A tryptophan in a loop, with several phenylalanines for company, marks this site on the DUF192 domain-containing protein from unclassified Candidatus Micrarchaeota. The sequence shown may be one domain of the full protein.

Target: MVQVRKKANKRVLWPYCATASTHFRKMKGIMFKKAFEPLLFDFDEEGTRRNAIHSFFCPQFDAVFLDSSKKIVDVIPQIKPWNPFIVPAKPARYLIETPAGDAKRVRVKIGMQLEWK

Starting binder, a 120-residue nanobody: QVKLQQSGGGLVQPGGSLRLSCAASESISSFNFIGWYRQAPGNQRELVATIARAGITYYADSVKGRFTISRDNAKNTVYLQMNNLEPGDTAVYYCNLARLTSKGTPYNYWGQGTQVTVSS

Here is the predicted structure of the unmutated complex.
Amino acid sequence: MVQVRKKANKRVLWPYCATASTHFRKMKGIMFKKAFEPLLFDFDEEGTRRNAIHSFFCPQFDAVFLDSSKKIVDVIPQIKPWNPFIVPAKPARYLIETPAGDAKRVRVKIGMQLEWK
Amino acid sequence: QVKLQQSGGGLVQPGGSLRLSCAASESISSFNFIGWYRQAPGNQRELVATIARAGITYYADSVKGRFTISRDNAKNTVYLQMNNLEPGDTAVYYCNLARLTSKGTPYNYWGQGTQVTVSS
Repeated sequence: MVQVRKKANKRVLWPYCATASTHFRKMKGIMFKKAFEPLLFDFDEEGTRRNAIHSFFCPQFDAVFLDSSKKIVDVIPQIKPWNPFIVPAKPARYLIETPAGDAKRVRVKIGMQLEWK
Repeated sequence: QVKLQQSGGGLVQPGGSLRLSCAASESISSFNFIGWYRQAPGNQRELVATIARAGITYYADSVKGRFTISRDNAKNTVYLQMNNLEPGDTAVYYCNLARLTSKGTPYNYWGQGTQVTVSS
């Protein structure tokens, strides 16, 4: 679990964000869940198509993509299930998957610098 | 890479049946998700049916009870049995095979599409 904040003013966006720390957790993500805490992924390398995601068997969610400096580069709200290929618009290193509507609730914007510990 | 060859579409009257086939160039047992999608003119591609590797299935509400997805691992072939067809089922149908990496990245393979037309 990590806390995710806006770097500029330390505003807490997500006080409890799970991390995908195992190969099983990275592969499964939020699949087969009806409710979940925000989930942080590290793709290890920045990219677009190689860091694509899917929504098979997932609840509806928001995807927040960040580059290597932890700056938001794409926000895809309200991803419907059964989408086989979802690609960030700009190269991304990190992804936060949240319950649908959460990206708007916490007011994330492209260009916003985040931090977590 | 993986090649998918579709067959079985065509023109049918309301209430009729069709069976779509999708033959893969390699073992389908290695794919995490297998599915059928459709796209009518002016609409986005939508899920029709999917089956996960473990056998869990899902059907769109509009086809539930009328369509059945199945697979034959020995023949590397996926099927969609479509019964009691309606004019609203008119679309190009696409098979999809999806494989996930250990990091969960999807690789998708699509069939060429086959037209299904339901009209009197």

Residues are numbered sequentially along each chain, not by an antibody scheme. All structures here are computed, and each verdict on binding is a prediction drawn from a modeled interface, not a measurement. Each mutant is built on the current lead and compared with it. The first lead is the starting nanobody, for which the calculation finds no reliable pose.

## Mutant 1: P106N

The binder's Pro106, in CDR3, has no assignable contacts, and P106N replaces its ring with a polar amide. The calculation disfavors the edit. The pose remains uncertain, so simply freeing the backbone from proline appears insufficient.

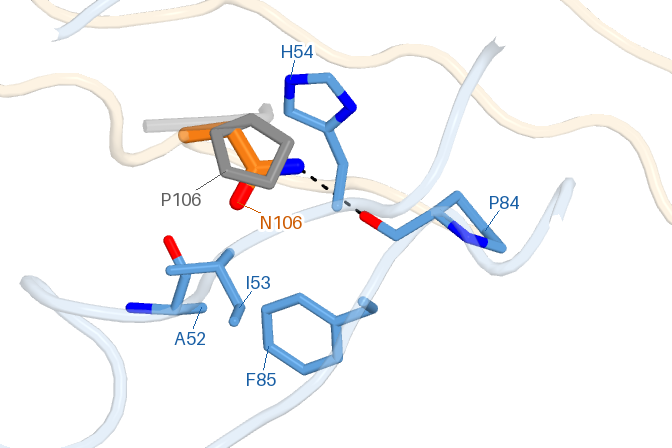
P106N near target Ala52, Ile53 and His54, with the old side chain gray, the new one orange and target residues blue. The close-ups each come from a single predicted structure, whose polar contacts are dashed; some don't hold up in repeat predictions, and the text doesn't count them.

## Mutant 2: P106L

P106L puts a flexible hydrocarbon side chain in place of the same unplaced proline. This mutant is disfavored as well. No dependable pose emerges, which suggests that hydrophobic bulk alone does not satisfy the position.

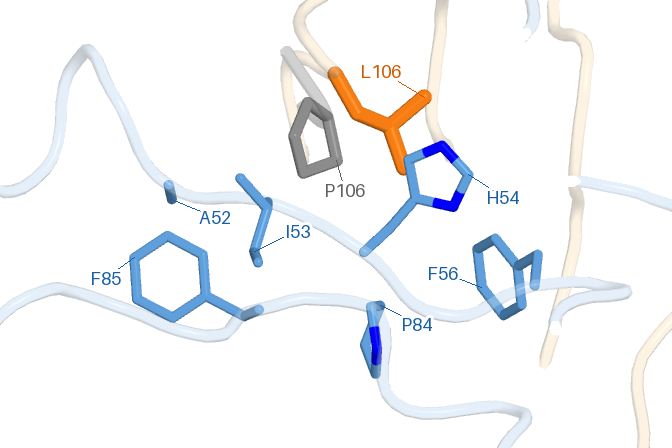
P106L with target Ala52, Ile53, His54 and Phe85.

## Mutant 3: G104D

G104D adds a negative charge at the binder's Gly104, a CDR3 residue with no known partners. The result is disfavored by the calculation. Losing glycine's flexibility could matter, but without a trustworthy pose the cause stays open.

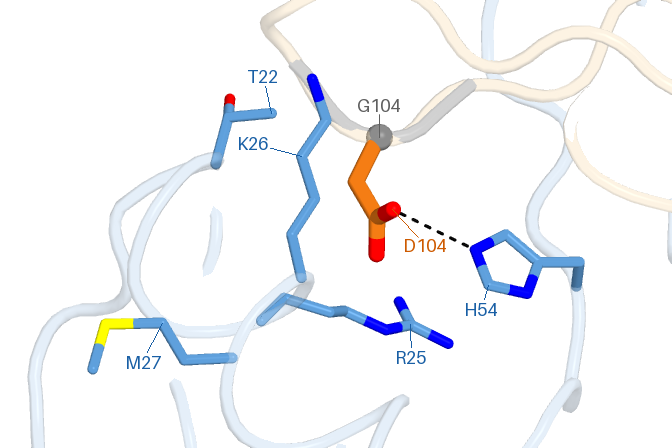
G104D with target Arg25, Lys26, Met27 and His54.

## Mutant 4: I56L

In CDR2, I56L moves the branch point of the binder's Ile56, whose contacts are also undefined. The calculation is indifferent to the swap. The binder still has no settled position, and the lead stays as it is.

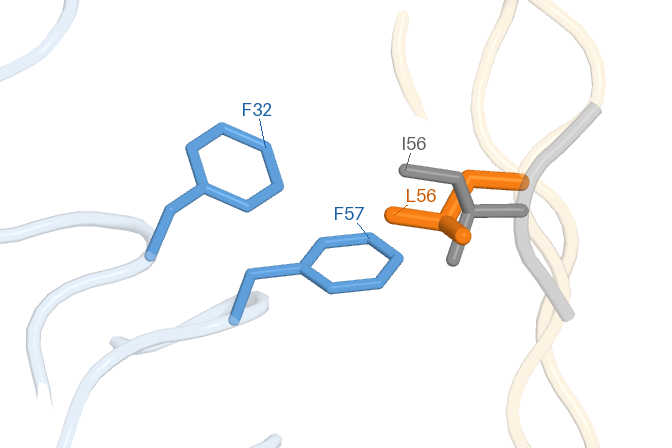
I56L beside target Phe32 and Phe57.

## Mutant 5: Y58L/L100F/N108Q

Y58L/L100F/N108Q removes an aromatic ring from CDR2, adds one to CDR3 and lengthens a CDR3 amide. None of the three original binder residues has established contacts. Together the edits are disfavored. The pose is still unresolved, and no single edit can be blamed.

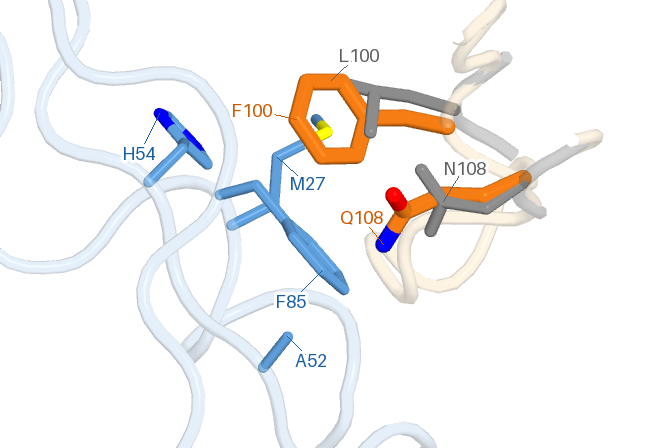
N108Q and L100F with target Met27, Ala52, His54 and Phe85, the old binder laid onto the new pose.

## Mutant 6: T105L

T105L exchanges the small, hydroxyl-bearing side chain of the binder's Thr105, in CDR3 and so far unplaced, for a larger nonpolar one. The calculation disfavors it. With no credible pose, there are no contacts to explain why.

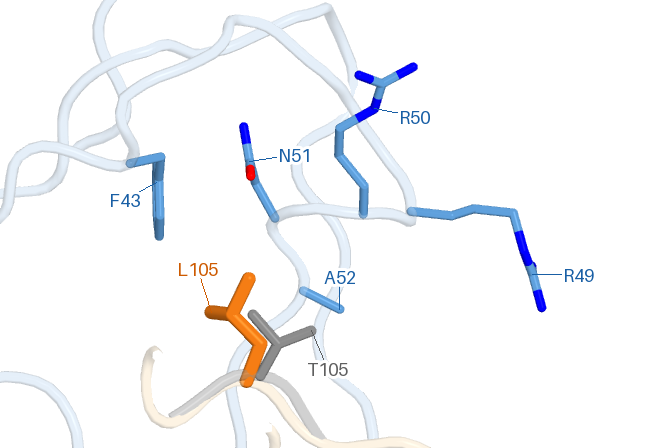
T105L with target Phe43, Arg49, Arg50 and Asn51.

## Mutant 7: N108S

N108S shortens the binder's Asn108, another CDR3 residue without defined partners. The calculation rates the mutant about level with the current lead. Serine grazes the target's Pro84 and Phe85, apparently too lightly to matter, and the edit is not kept.

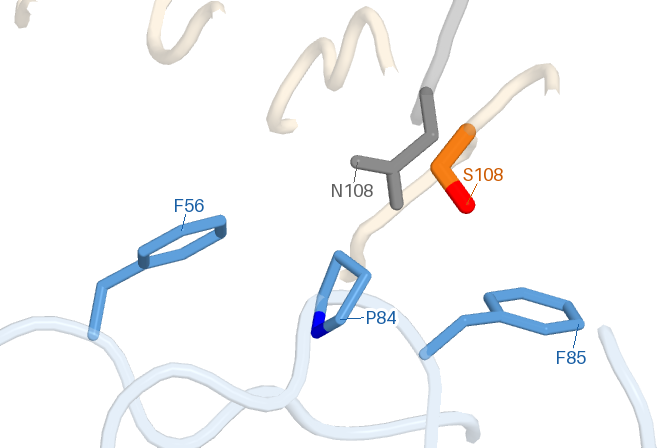
N108S near target Phe56, Pro84 and Phe85.

## Mutant 8: P106V

P106V gives the binder a compact, beta-branched side chain in place of Pro106, which still has no assigned contacts. The calculation favors this mutant, and it becomes the current lead.

Val106 rests against the target's Ala52, Ile53 and His54 and forms a backbone-to-backbone hydrogen bond with that alanine. Valine has the backbone NH that proline lacks, but so do asparagine and leucine, which are disfavored here. The likely distinction is branching close to the backbone, which encourages an extended chain suited to lying along the target's loop.

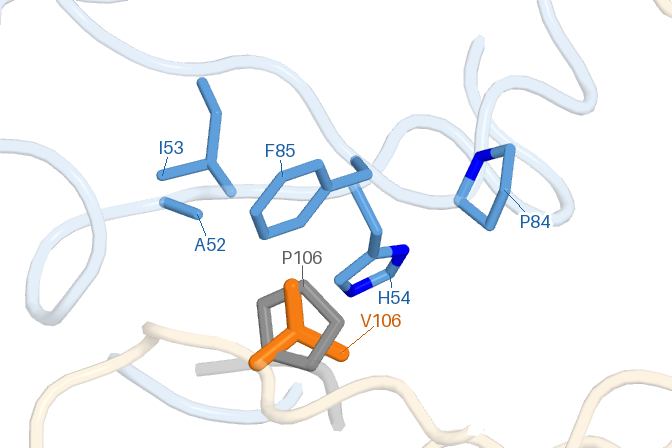
P106V with target Ala52, Ile53, His54 and Phe85.

## Mutant 9: A54G/A98V/S102P

A54G/A98V/S102P changes three binder residues. Ala54 in CDR2 has no consistent target contact, while in CDR3 Ala98 only brushes the target's Phe56 and Ser102 leans on its His23. The combination is favored by the calculation, and all three edits pass into the current lead.

Gly54 still has no steady partner, Val98 packs against target Phe56, and the backbone of Pro102 hydrogen-bonds to target His23. Binder Tyr37 trades its contact with target Pro84 for a hydrogen bond to the backbone of target Trp82. Binder Thr50 and Asn96 reach target Phe57 and Pro84, respectively, while binder Thr105 stops packing on target Phe43 and Asn51. Fuller packing and a stiffer CDR3 are plausible reasons, but the edits are not tested separately.

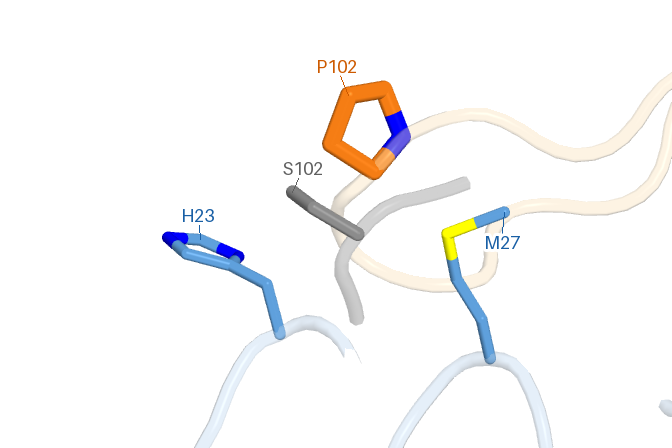
S102P with target His23 and Met27.

## Mutant 10: A52L

A52L enlarges the binder's Ala52, which sits in CDR2 against the target's Phe57. The calculation disfavors the larger residue. Leucine still touches that ring, but binder Ile56 loses target Phe32. The extra bulk probably nudges CDR2 away from a surface that alanine already fits.

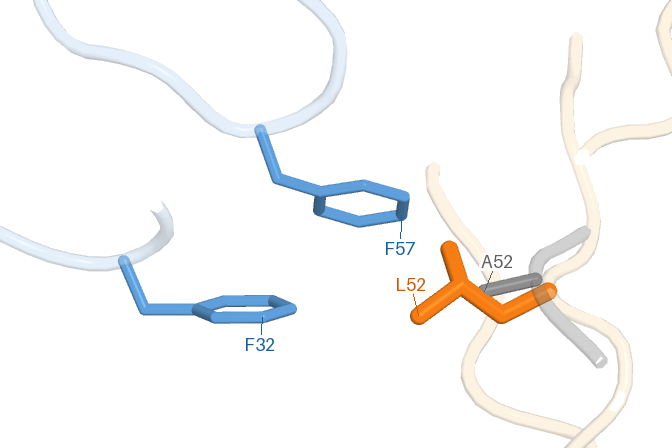
A52L with target Phe32 and Phe57.

## Mutant 11: N96P

The binder's Asn96, at the base of CDR3, packs against the target's Pro84, and N96P makes it a proline. This edit is strongly disfavored, and the pose is no longer reliable. Proline removes a backbone NH and restricts the chain, which may distort the strand that launches CDR3.

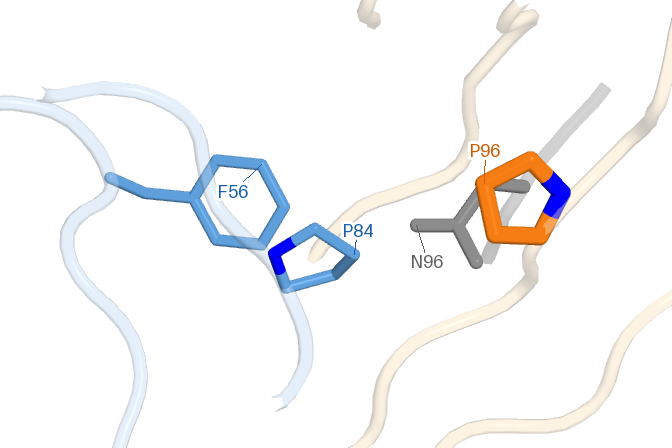
N96P near target Phe56 and Pro84.

## Mutant 12: Y58K

Y58K substitutes a flexible, charged chain for the binder's Tyr58, a CDR2 ring lying against the target's Trp82. The mutant is disfavored by the calculation. Lysine still reaches the tryptophan and binder Tyr37 regains target Pro84, but binder Thr50 loses target Phe57. A flat ring likely supports this aromatic patch better than a thin chain does.

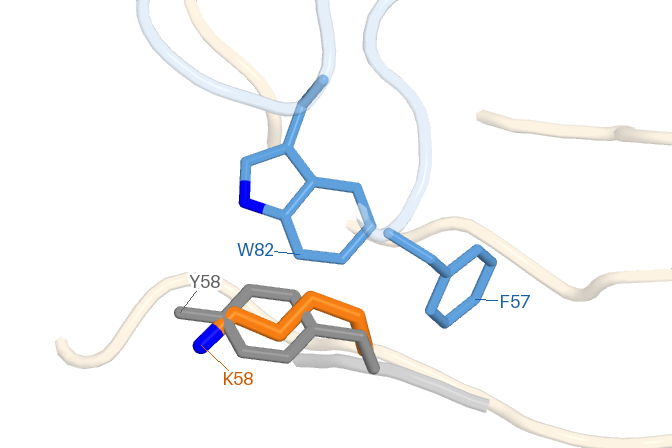
Y58K with target Phe57 and Trp82.

## Mutant 13: F33Y

F33Y adds a hydroxyl to the binder's Phe33, a CDR1 residue in contact with the target's Met31, His54, Phe56 and Phe57. The calculation disfavors it heavily, and no convincing pose survives. The ring seems to occupy a snug, mostly nonpolar pocket, where a hydroxyl would lack room or a hydrogen-bond partner.

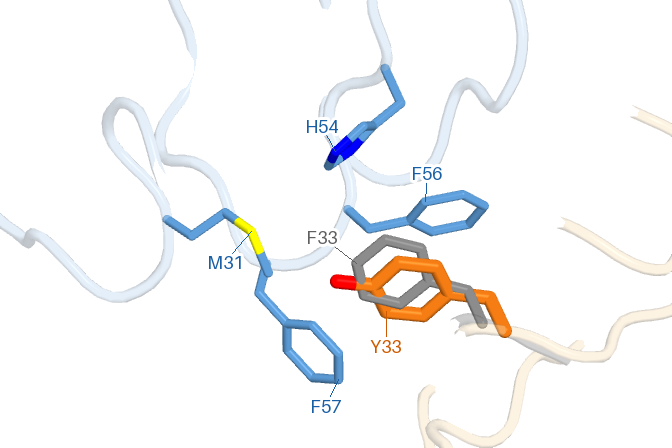
F33Y among target Met31, His54, Phe56 and Phe57.

## Mutant 14: T50Y

The binder's Thr50, in CDR2, touches the target's Phe57 and Trp82, and T50Y puts a large ring in its place. By a wide margin, the calculation disfavors the edit. The pose becomes uncertain, probably because tyrosine cannot fit where threonine meets both target rings.

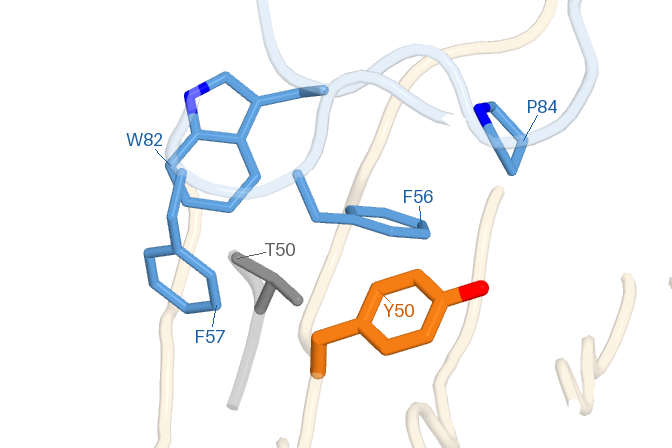
T50Y with target Phe56, Phe57, Trp82 and Pro84.

## Mutant 15: V106I

In the current lead, binder Val106 packs against the target's Ile53 and Phe85, and V106I extends it by one carbon. The calculation has no real preference, so valine stays. Isoleucine keeps both contacts and adds target His54, while binder Asn108 picks up target Pro84. The tie supports the idea that beta-branching matters more here than added contact.

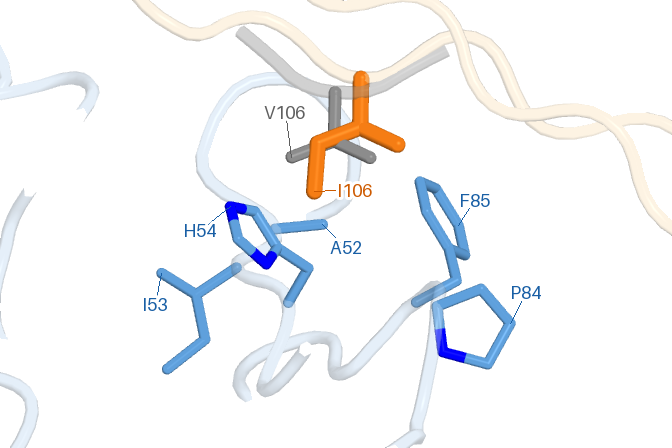
V106I with target Ile53, His54 and Phe85.

## Mutant 16: V106P

V106P restores the original proline where binder Val106 meets target Ile53 and Phe85. The reversal is disfavored. Proline lies against target Ala52, Ile53 and His54, but no longer Phe85. Binder Asn96 also loses target Pro84, and binder Asn108 loses target Phe85.

Some contacts appear: binder Tyr37 with target Pro84, binder Thr50 with target Phe56, and a hydrogen bond from binder Lys103 to the backbone of target Phe43. They do not compensate, perhaps because proline bends CDR3 away from the target's Pro84 and Phe85.

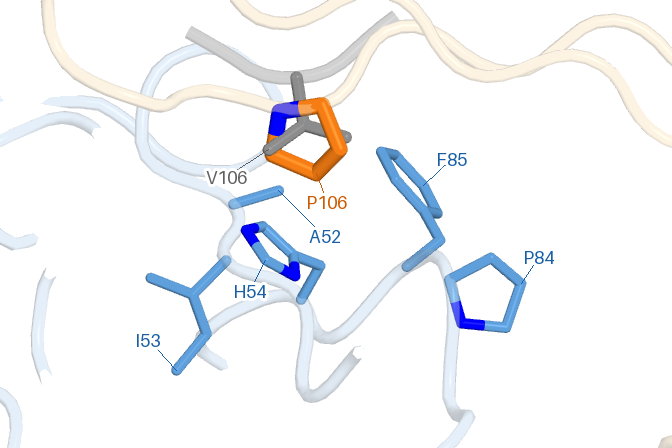
V106P with target Ala52, Ile53, His54, Pro84 and Phe85.

## Mutant 17: T101N

T101N places an amide at the binder's Thr101, a CDR3 residue that just skims the target's Met27. The edit is favored by the calculation and is carried forward. Asparagine touches that methionine just as faintly, so its own contacts do not explain the gain. Binder Leu100 now packs against target Met27, binder Thr50 against target Phe56, and binder Tyr37 against target Pro84, suggesting an indirect adjustment of the loop and pose.

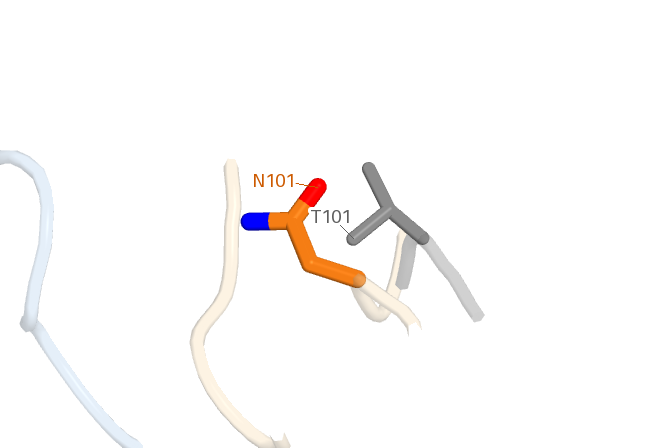
T101N, with no target residue close enough to be drawn.

## The resulting design

Mutant 17 is the best design overall, carrying A54G/A98V/T101N/S102P/P106V. The calculation strongly favors it over the starting nanobody and models its interface with confidence.

Final sequence: QVKLQQSGGGLVQPGGSLRLSCAASESISSFNFIGWYRQAPGNQRELVATIARGGITYYADSVKGRFTISRDNAKNTVYLQMNNLEPGDTAVYYCNLVRLNPKGTVYNYWGQGTQVTVSS

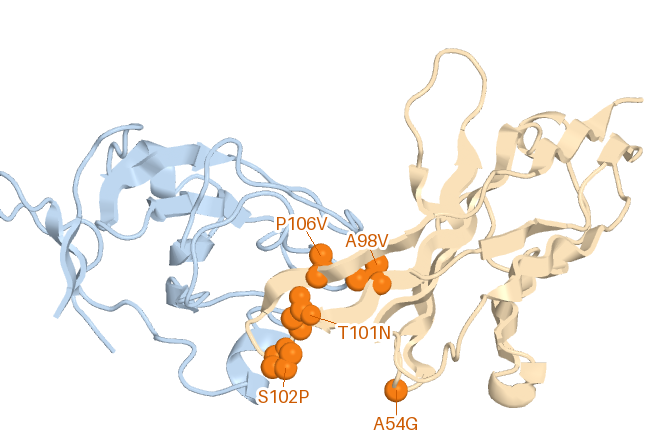
The whole final complex, with the target pale blue, the binder pale orange and side chains that differ from the start as orange spheres.

## What this target wants

The predictions favor close, largely nonpolar packing around the target's Phe56, Phe57 and Trp82. Binder position 33 prefers phenylalanine to tyrosine in the pocket formed by target Met31, His54, Phe56 and Phe57. Binder positions 50 and 52 do best with their small threonine and alanine, and position 58 with a ring against target Trp82. The binder's framework contributes too, with Tyr37 hydrogen-bonding to that tryptophan's backbone, Leu47 packing against it and Trp110 meeting target Pro84.

In the binder's CDR3, the predictions favor a beta-branched hydrophobic residue, valine or isoleucine, at position 106. In the final model, the valine pairs its backbone with target Ala52 and packs on target Ile53, His54 and Phe85. Binder Lys103 and Thr105 add hydrogen bonds to target Asn51 and the backbone of target Arg50, respectively. Binder Gly54, Val98 and Pro102 are supported only as a set, and Asn101 seems to help indirectly.

The calculation argues most strongly against a hydroxyl on the ring at binder position 33, a large aromatic at 50 and proline at 96. It also disfavors leucine at 52, lysine at 58, and proline, asparagine or leucine at 106.